# Mutating a minibinder against a Papaver phloem protein

The target is the Papaver protein PHLOEM PROTEIN 2-LIKE A1-like, or possibly one domain of it.

Target sequence: MITWLIIVQFSVSRSSPSLLDHITRDADMNIELLARRRRGIFLNQNKEKCWIDSSGRNCFMLFPRSLQIAWEEDTRYWTWLSIIEPSASDDVEIEVPELVKVCYLGVSGIIDISKLSPGIKYEVVFLVMFREDSYGWEAPVDVCLVHPDGQRLIQKTNLQNMPKAQWIEIHVGDFQTSQQPGDQGKEVSFIMSEHGGHWKSGLVIEGAIIRPKK

Starting binder: MSEELKKLFKDQKEFLRKLQEYAIEELKYYEYIDKEKAMFYAFIIQPAGEMIDEIEEIERALA

Predicted complex (target, then binder):
Amino acid sequence: MITWLIIVQFSVSRSSPSLLDHITRDADMNIELLARRRRGIFLNQNKEKCWIDSSGRNCFMLFPRSLQIAWEEDTRYWTWLSIIEPSASDDVEIEVPELVKVCYLGVSGIIDISKLSPGIKYEVVFLVMFREDSYGWEAPVDVCLVHPDGQRLIQKTNLQNMPKAQWIEIHVGDFQTSQQPGDQGKEVSFIMSEHGGHWKSGLVIEGAIIRPKK
Amino acid sequence: MSEELKKLFKDQKEFLRKLQEYAIEELKYYEYIDKEKAMFYAFIIQPAGEMIDEIEEIERALA
Repeated sequence: MITWLIIVQFSVSRSSPSLLDHITRDADMNIELLARRRRGIFLNQNKEKCWIDSSGRNCFMLFPRSLQIAWEEDTRYWTWLSIIEPSASDDVEIEVPELVKVCYLGVSGIIDISKLSPGIKYEVVFLVMFREDSYGWEAPVDVCLVHPDGQRLIQKTNLQNMPKAQWIEIHVGDFQTSQQPGDQGKEVSFIMSEHGGHWKSGLVIEGAIIRPKK
Repeated sequence: MSEELKKLFKDQKEFLRKLQEYAIEELKYYEYIDKEKAMFYAFIIQPAGEMIDEIEEIERALA
């Protein structure tokens, strides 16, 4: 696993340096980051995707079927639909859940730190969309990142006025990878939840992105 | 709808909301410690919400 990631990281870094490197020095850094994600490689039966950033650091996206989503198999609460995710080769169809309604929202995932570039500050974001008819987001949601030692950073994020009908990022937290293989077998957990007991609706989840923080 | 039935529905909804509040506090404690135990309390919160919805639907139909 680690040797394979190093080889992929090497190959992707060497195969696309020229014009895109020029762009990364400008205010268009977000365009470059999206372009590199589009050329990513699917893993784990298309439940994950990896790519490297302009500095050669590993980036990952976890798609919803690799996440833990409370009630995910109950069609009263979630409807699963298909979208197209680009890749280095053929585009891939992935499943994403659209929230019908829930009283308890619980979405979580895990990343093995040994898959990440060593000595790097990483961030976790959820990539989501609110439908035009979404409701129930007046109260802040909780986001939490749980470190391997059990330390956690809980934050409240207000989603009430987020733009609708477009993909947005919800920041969960940051963590630091070590410079040595002492991270083998260690995991970071990330969670988005809302416990208000009222109904919430209209959230679509594309996945979670784990990437170096600038 | 009779006054007695209105009172019964009101009391039932109040009980269900209190049950939710209890389960919410337990879920918040366990959510970052023990996900299986947190989900146990979510299995109280979600069905209670469904029951409240059913009562409200009946109230509207009998109004």

None of these binders was made or assayed, so every structure and binding effect here is a prediction.

## The first helix and the loop after it

The first mutant, L27→Y, was far inferior to the starting design by the score. In the binder's first helix, L27 had rested against the target's Y104 and H195. The tyrosine mutant could not be placed reliably on the target, perhaps because the ring needed more room than the site offered. The starting design remained the reference, the design to beat.

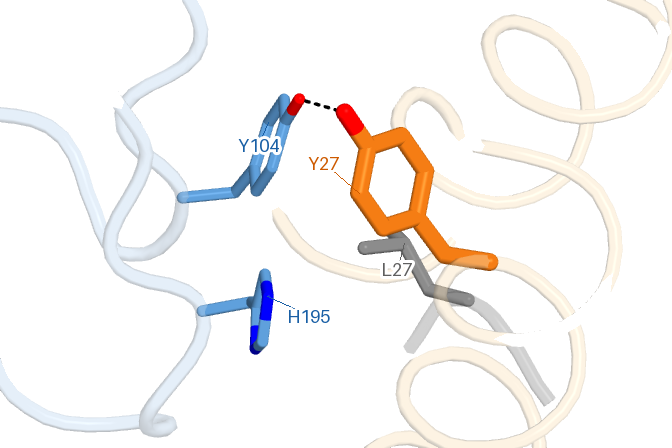
L27→Y beside the target's Y104 and H195, with the old side chain in gray, the new one in orange and target residues in blue. Each close-up shows one of several predicted models, with close polar atoms joined by dashes; a bond that most other predictions lack is treated as absent in the text.

With Y32→W, in the binder's loop, predicted affinity fell. The tyrosine had lain against the target's C144, R152, I154 and I191. Tryptophan lost I154, though it added a backbone hydrogen bond with R152, and the binder's K35 gained a hydrogen bond to the target's Q68. The larger ring may have fitted too awkwardly for those gains to pay off.

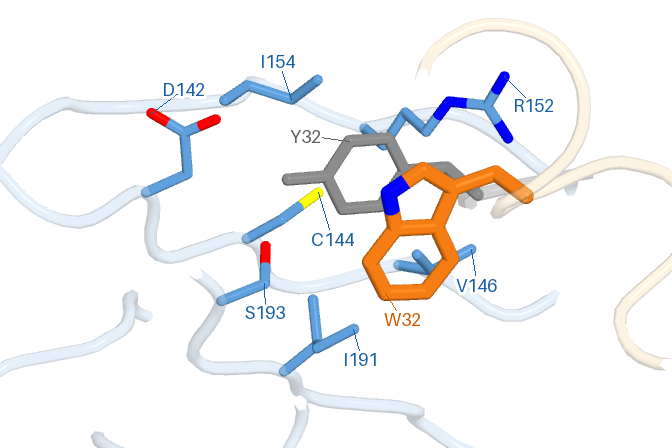
Y32→W among target residues including C144, R152, I154 and I191.

K28→F was computed to be unfavorable. The binder's lysine had leaned on the target's H195 from the first helix. Phenylalanine can stack with histidine in principle, but this mutant's placement was too uncertain to show what went amiss.

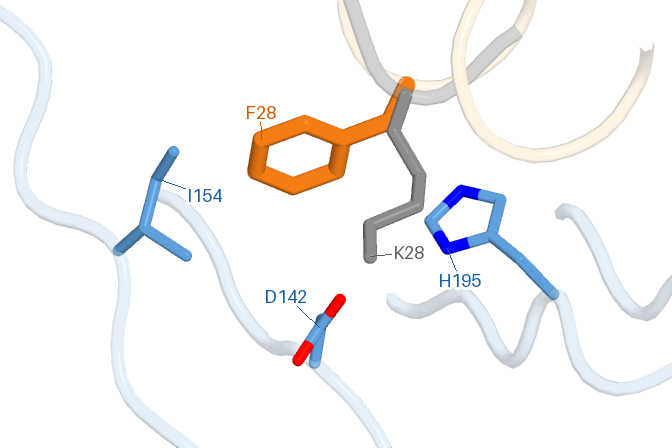
K28→F with the target's D142, I154 and H195.

The modelled interface deteriorated with the charge reversal E31→K. One turn further along the helix, the glutamate had hydrogen-bonded to the target's Y104, S193 and H195. No dependable complex emerged for the mutant, plausibly because lysine cannot accept hydrogen bonds as a carboxylate does.

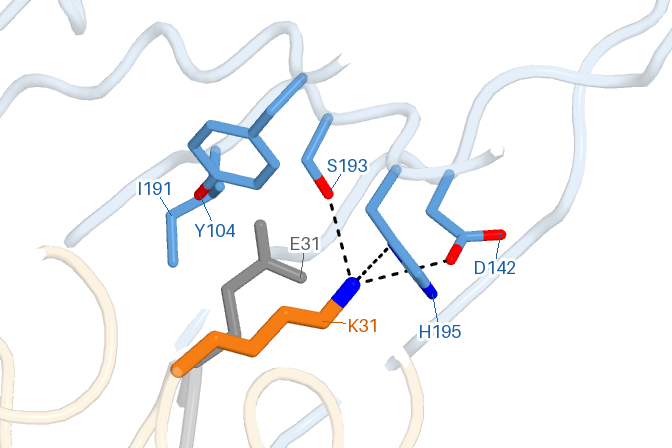
E31→K with target residues including Y104, S193 and H195.

L27→A left predicted affinity about level. Alanine only grazed the target's Y104 and H195. The binder's E31 lost its hydrogen bonds to both, and K28 left H195, but E31 now lay against H195 and the binder's I45 against Y104. These shifts may have cancelled out, and the reference kept its leucine.

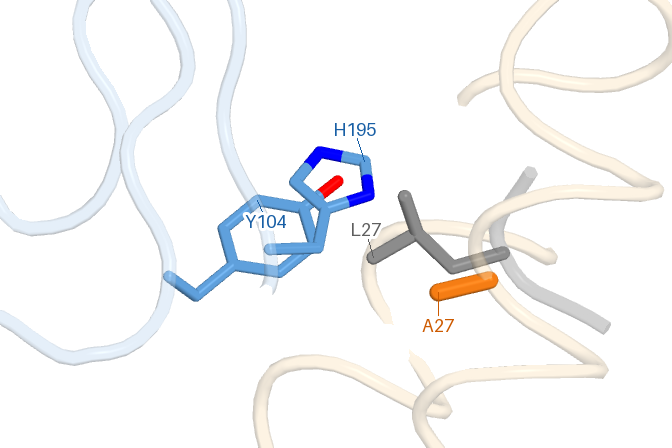
L27→A next to the target's Y104 and H195.

## The second helix near W199

Predicted affinity rose sharply with G49→K. Glycine, in the binder's second helix, had scarcely reached the target's C103 and W199, whereas lysine lay against both. Elsewhere on the binder, E31 gained contact with H195, A42 left the target's W71, and D53 lost its salt bridge to the target's K101 and its packing against W199.

Lysine's long hydrocarbon stem probably covered surface that glycine had left bare, and replacing a glycine also tends to steady a helix. This mutant became the reference.

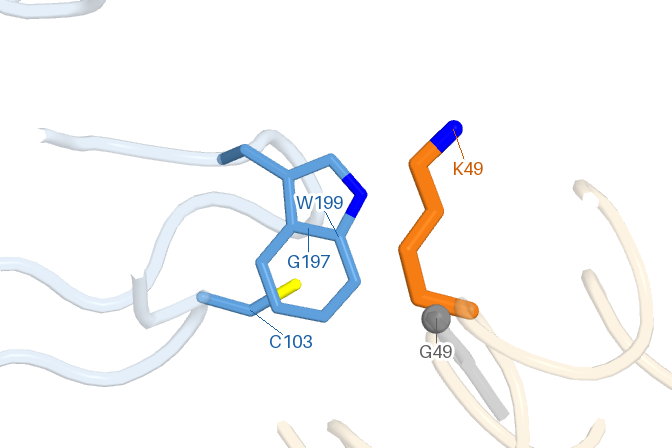
G49→K with the target's C103, G197 and W199.

## Around H195 and R152

On that new background, L27→F was computed to be strongly unfavorable. Phenylalanine met the target's Y104 and H195 just as leucine had, but the binder's E31 lost its hydrogen bonds to both and no longer rested on H195. The ring seems to have crowded its neighbor. Alanine had cost the same bonds without a net penalty, however, so their loss is unlikely to be the whole explanation.

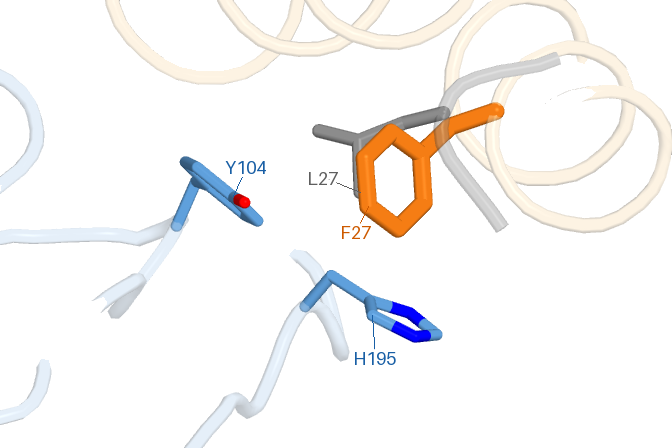
L27→F alongside the target's Y104 and H195.

E31→M made the modelled interface deteriorate badly. Methionine retained contact with the target's H195 but gave up the glutamate's hydrogen bonds to Y104, S193 and H195. Together with the lysine result, this suggested that the site needs a good hydrogen-bond acceptor, and that length alone is not enough.

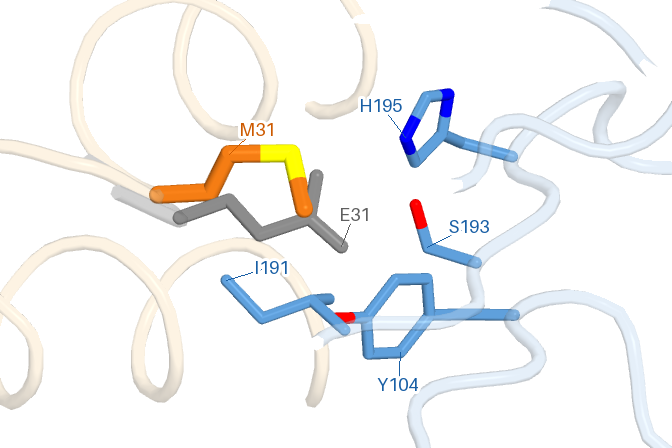
E31→M with the target's Y104, I191, S193 and H195.

The Y32→L mutant was superior by the score. Of the tyrosine's target partners, leucine kept R152 and let go of C144, I154 and I191. Meanwhile the binder's E31 reached I191, and A42 returned to the target's W71. Given the tryptophan result, a smaller loop residue may have let both helices settle more comfortably. The reference now carried Y32→L/G49→K.

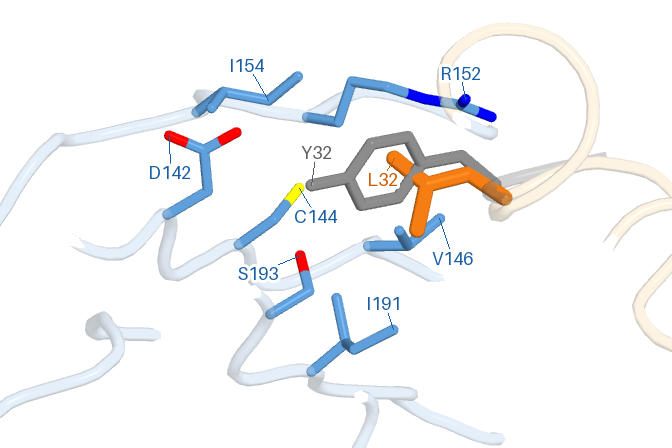
Y32→L among target residues including C144, R152, I154 and I191.

L27→Y, repeated on this reference, lowered predicted affinity steeply. Tyrosine still touched the target's Y104 and H195, but the binder's I24 lost H195, while E31 parted from Y104 and came near the target's D142, a like charge. New contacts from the binder's L32 to I154 and Q46 to Y77 did not compensate. The ring appeared to push the first helix out of position.

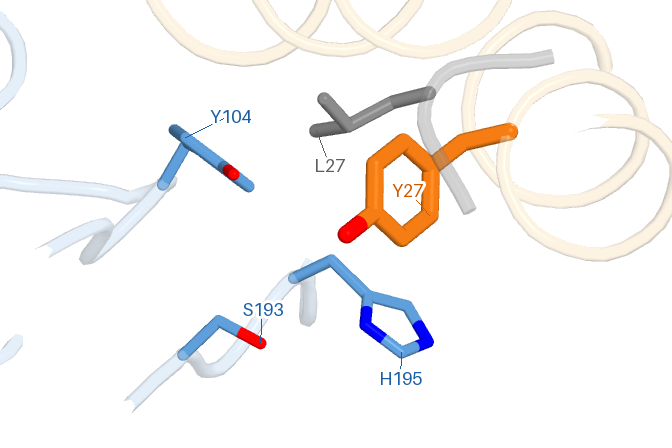
L27→Y with the target's Y104, S193 and H195.

## The second helix near W71 and Y77

The modelled interface deteriorated when M39→F was introduced. The binder's methionine had spanned the target's A70, W71 and Y104, while phenylalanine reached only A70 and W71. A flexible chain probably follows this surface better than a rigid ring.

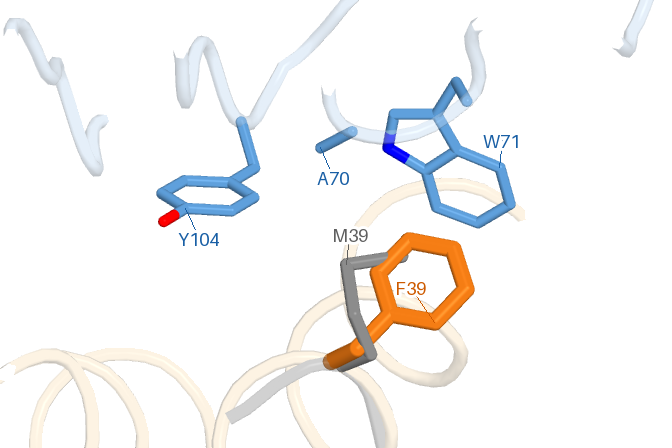
M39→F with the target's A70, W71 and Y104.

F43→V, a turn along the same helix, was inferior by the score. Both side chains touched the target's W71, so the contacts alone did not explain the drop. Valine may simply cover too little of the indole ring, and it is also a poor helix former.

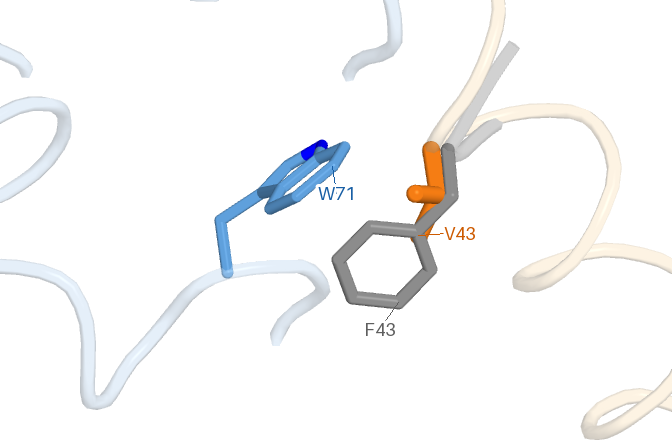
F43→V beside the target's W71.

P47→E was computed to be favorable. The proline had made no consistent contact with the target, and glutamate only brushed the target's R76 and Y77. Over on the first helix, the binder's Q20 gained contact with the target's G197.

With so little direct contact, the benefit may have come from removing a proline from mid-helix, where it breaks backbone hydrogen bonding. A weak attraction to R76 could also have helped. The mutation joined the reference.

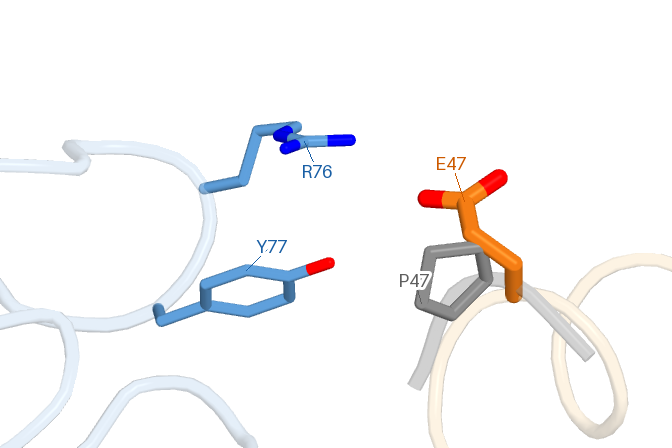
P47→E near the target's R76 and Y77.

F43→I left the modelled interface essentially as good as the updated reference. Isoleucine took over phenylalanine's contact with the target's W71. An aromatic ring therefore seemed dispensable, given more hydrophobic bulk than valine offers, although the valine had been tried before P47→E. The reference retained F43.

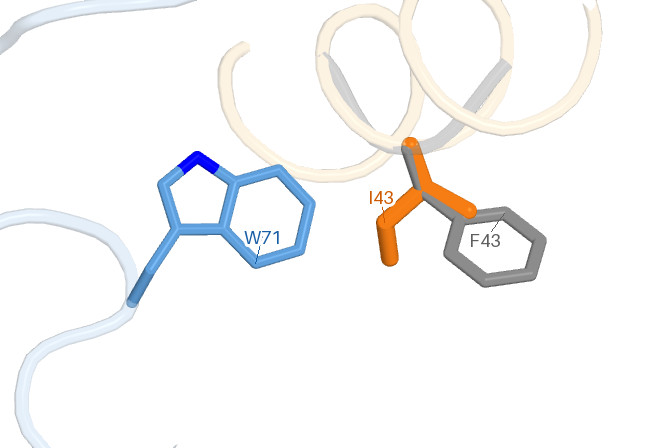
F43→I beside the target's W71.

## The first helix at Y104

With L27→K, predicted affinity fell a long way. Lysine touched the target's Y104 but not H195. The binder's E31 also lost contact with Y104 and I191, along with its hydrogen bond to S193. Like the aromatic rings, the long, charged side chain apparently unsettled the region around that glutamate.

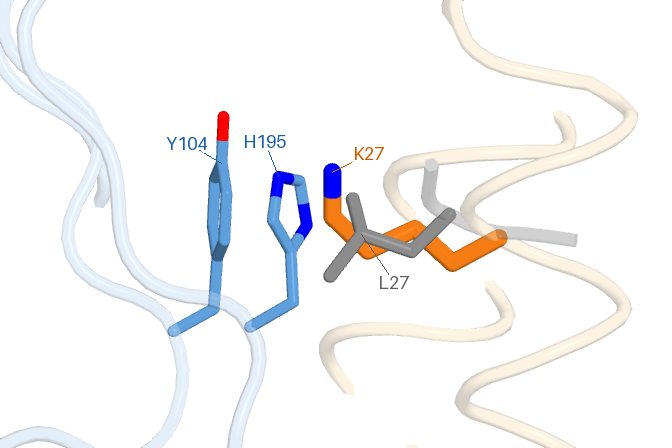
L27→K next to the target's Y104 and H195.

## What this target wants

The best design combined Y32→L/P47→E/G49→K. It was far superior to the start by the score, and its interface was predicted with confidence.

Final binder: MSEELKKLFKDQKEFLRKLQEYAIEELKYYELIDKEKAMFYAFIIQEAKEMIDEIEEIERALA

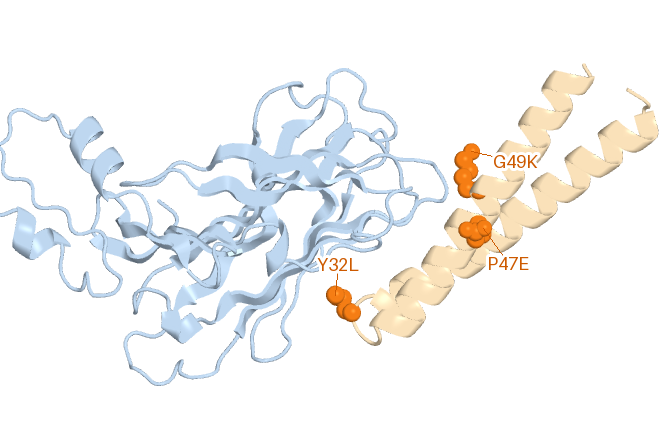
The final complex, with the target in pale blue, the binder in pale orange and side chains that differ from the start as orange spheres.

On the binder's first helix, the predictions favor glutamate at 31, hydrogen-bonded to the target's Y104, S193 and H195. The binder's I24, L27 and K28 flank H195. Position 27 is best kept compact and nonpolar, as leucine or alanine, and in the loop, leucine at 32 suits the target's R152 and I191 better than an aromatic ring.

On the second helix, they favor flexible methionine at 39 and a sizeable hydrophobic residue, phenylalanine or isoleucine, at 43 against the target's W71. Position 47 prefers helix-friendly glutamate to proline, and 49 benefits from lysine's reach across the target's C103 and W199.

Several other binder residues supported the final model but were never varied. Q46 hydrogen-bonded to W71 and the backbone of C103 and Y104, and Q20 to the backbone of G197. E50 formed a salt bridge with K101, and D53 a hydrogen bond with W199.

The predictions argue against aromatic rings or lysine at 27, lysine or methionine at 31, tryptophan at 32, phenylalanine at 28 or 39, and valine at 43.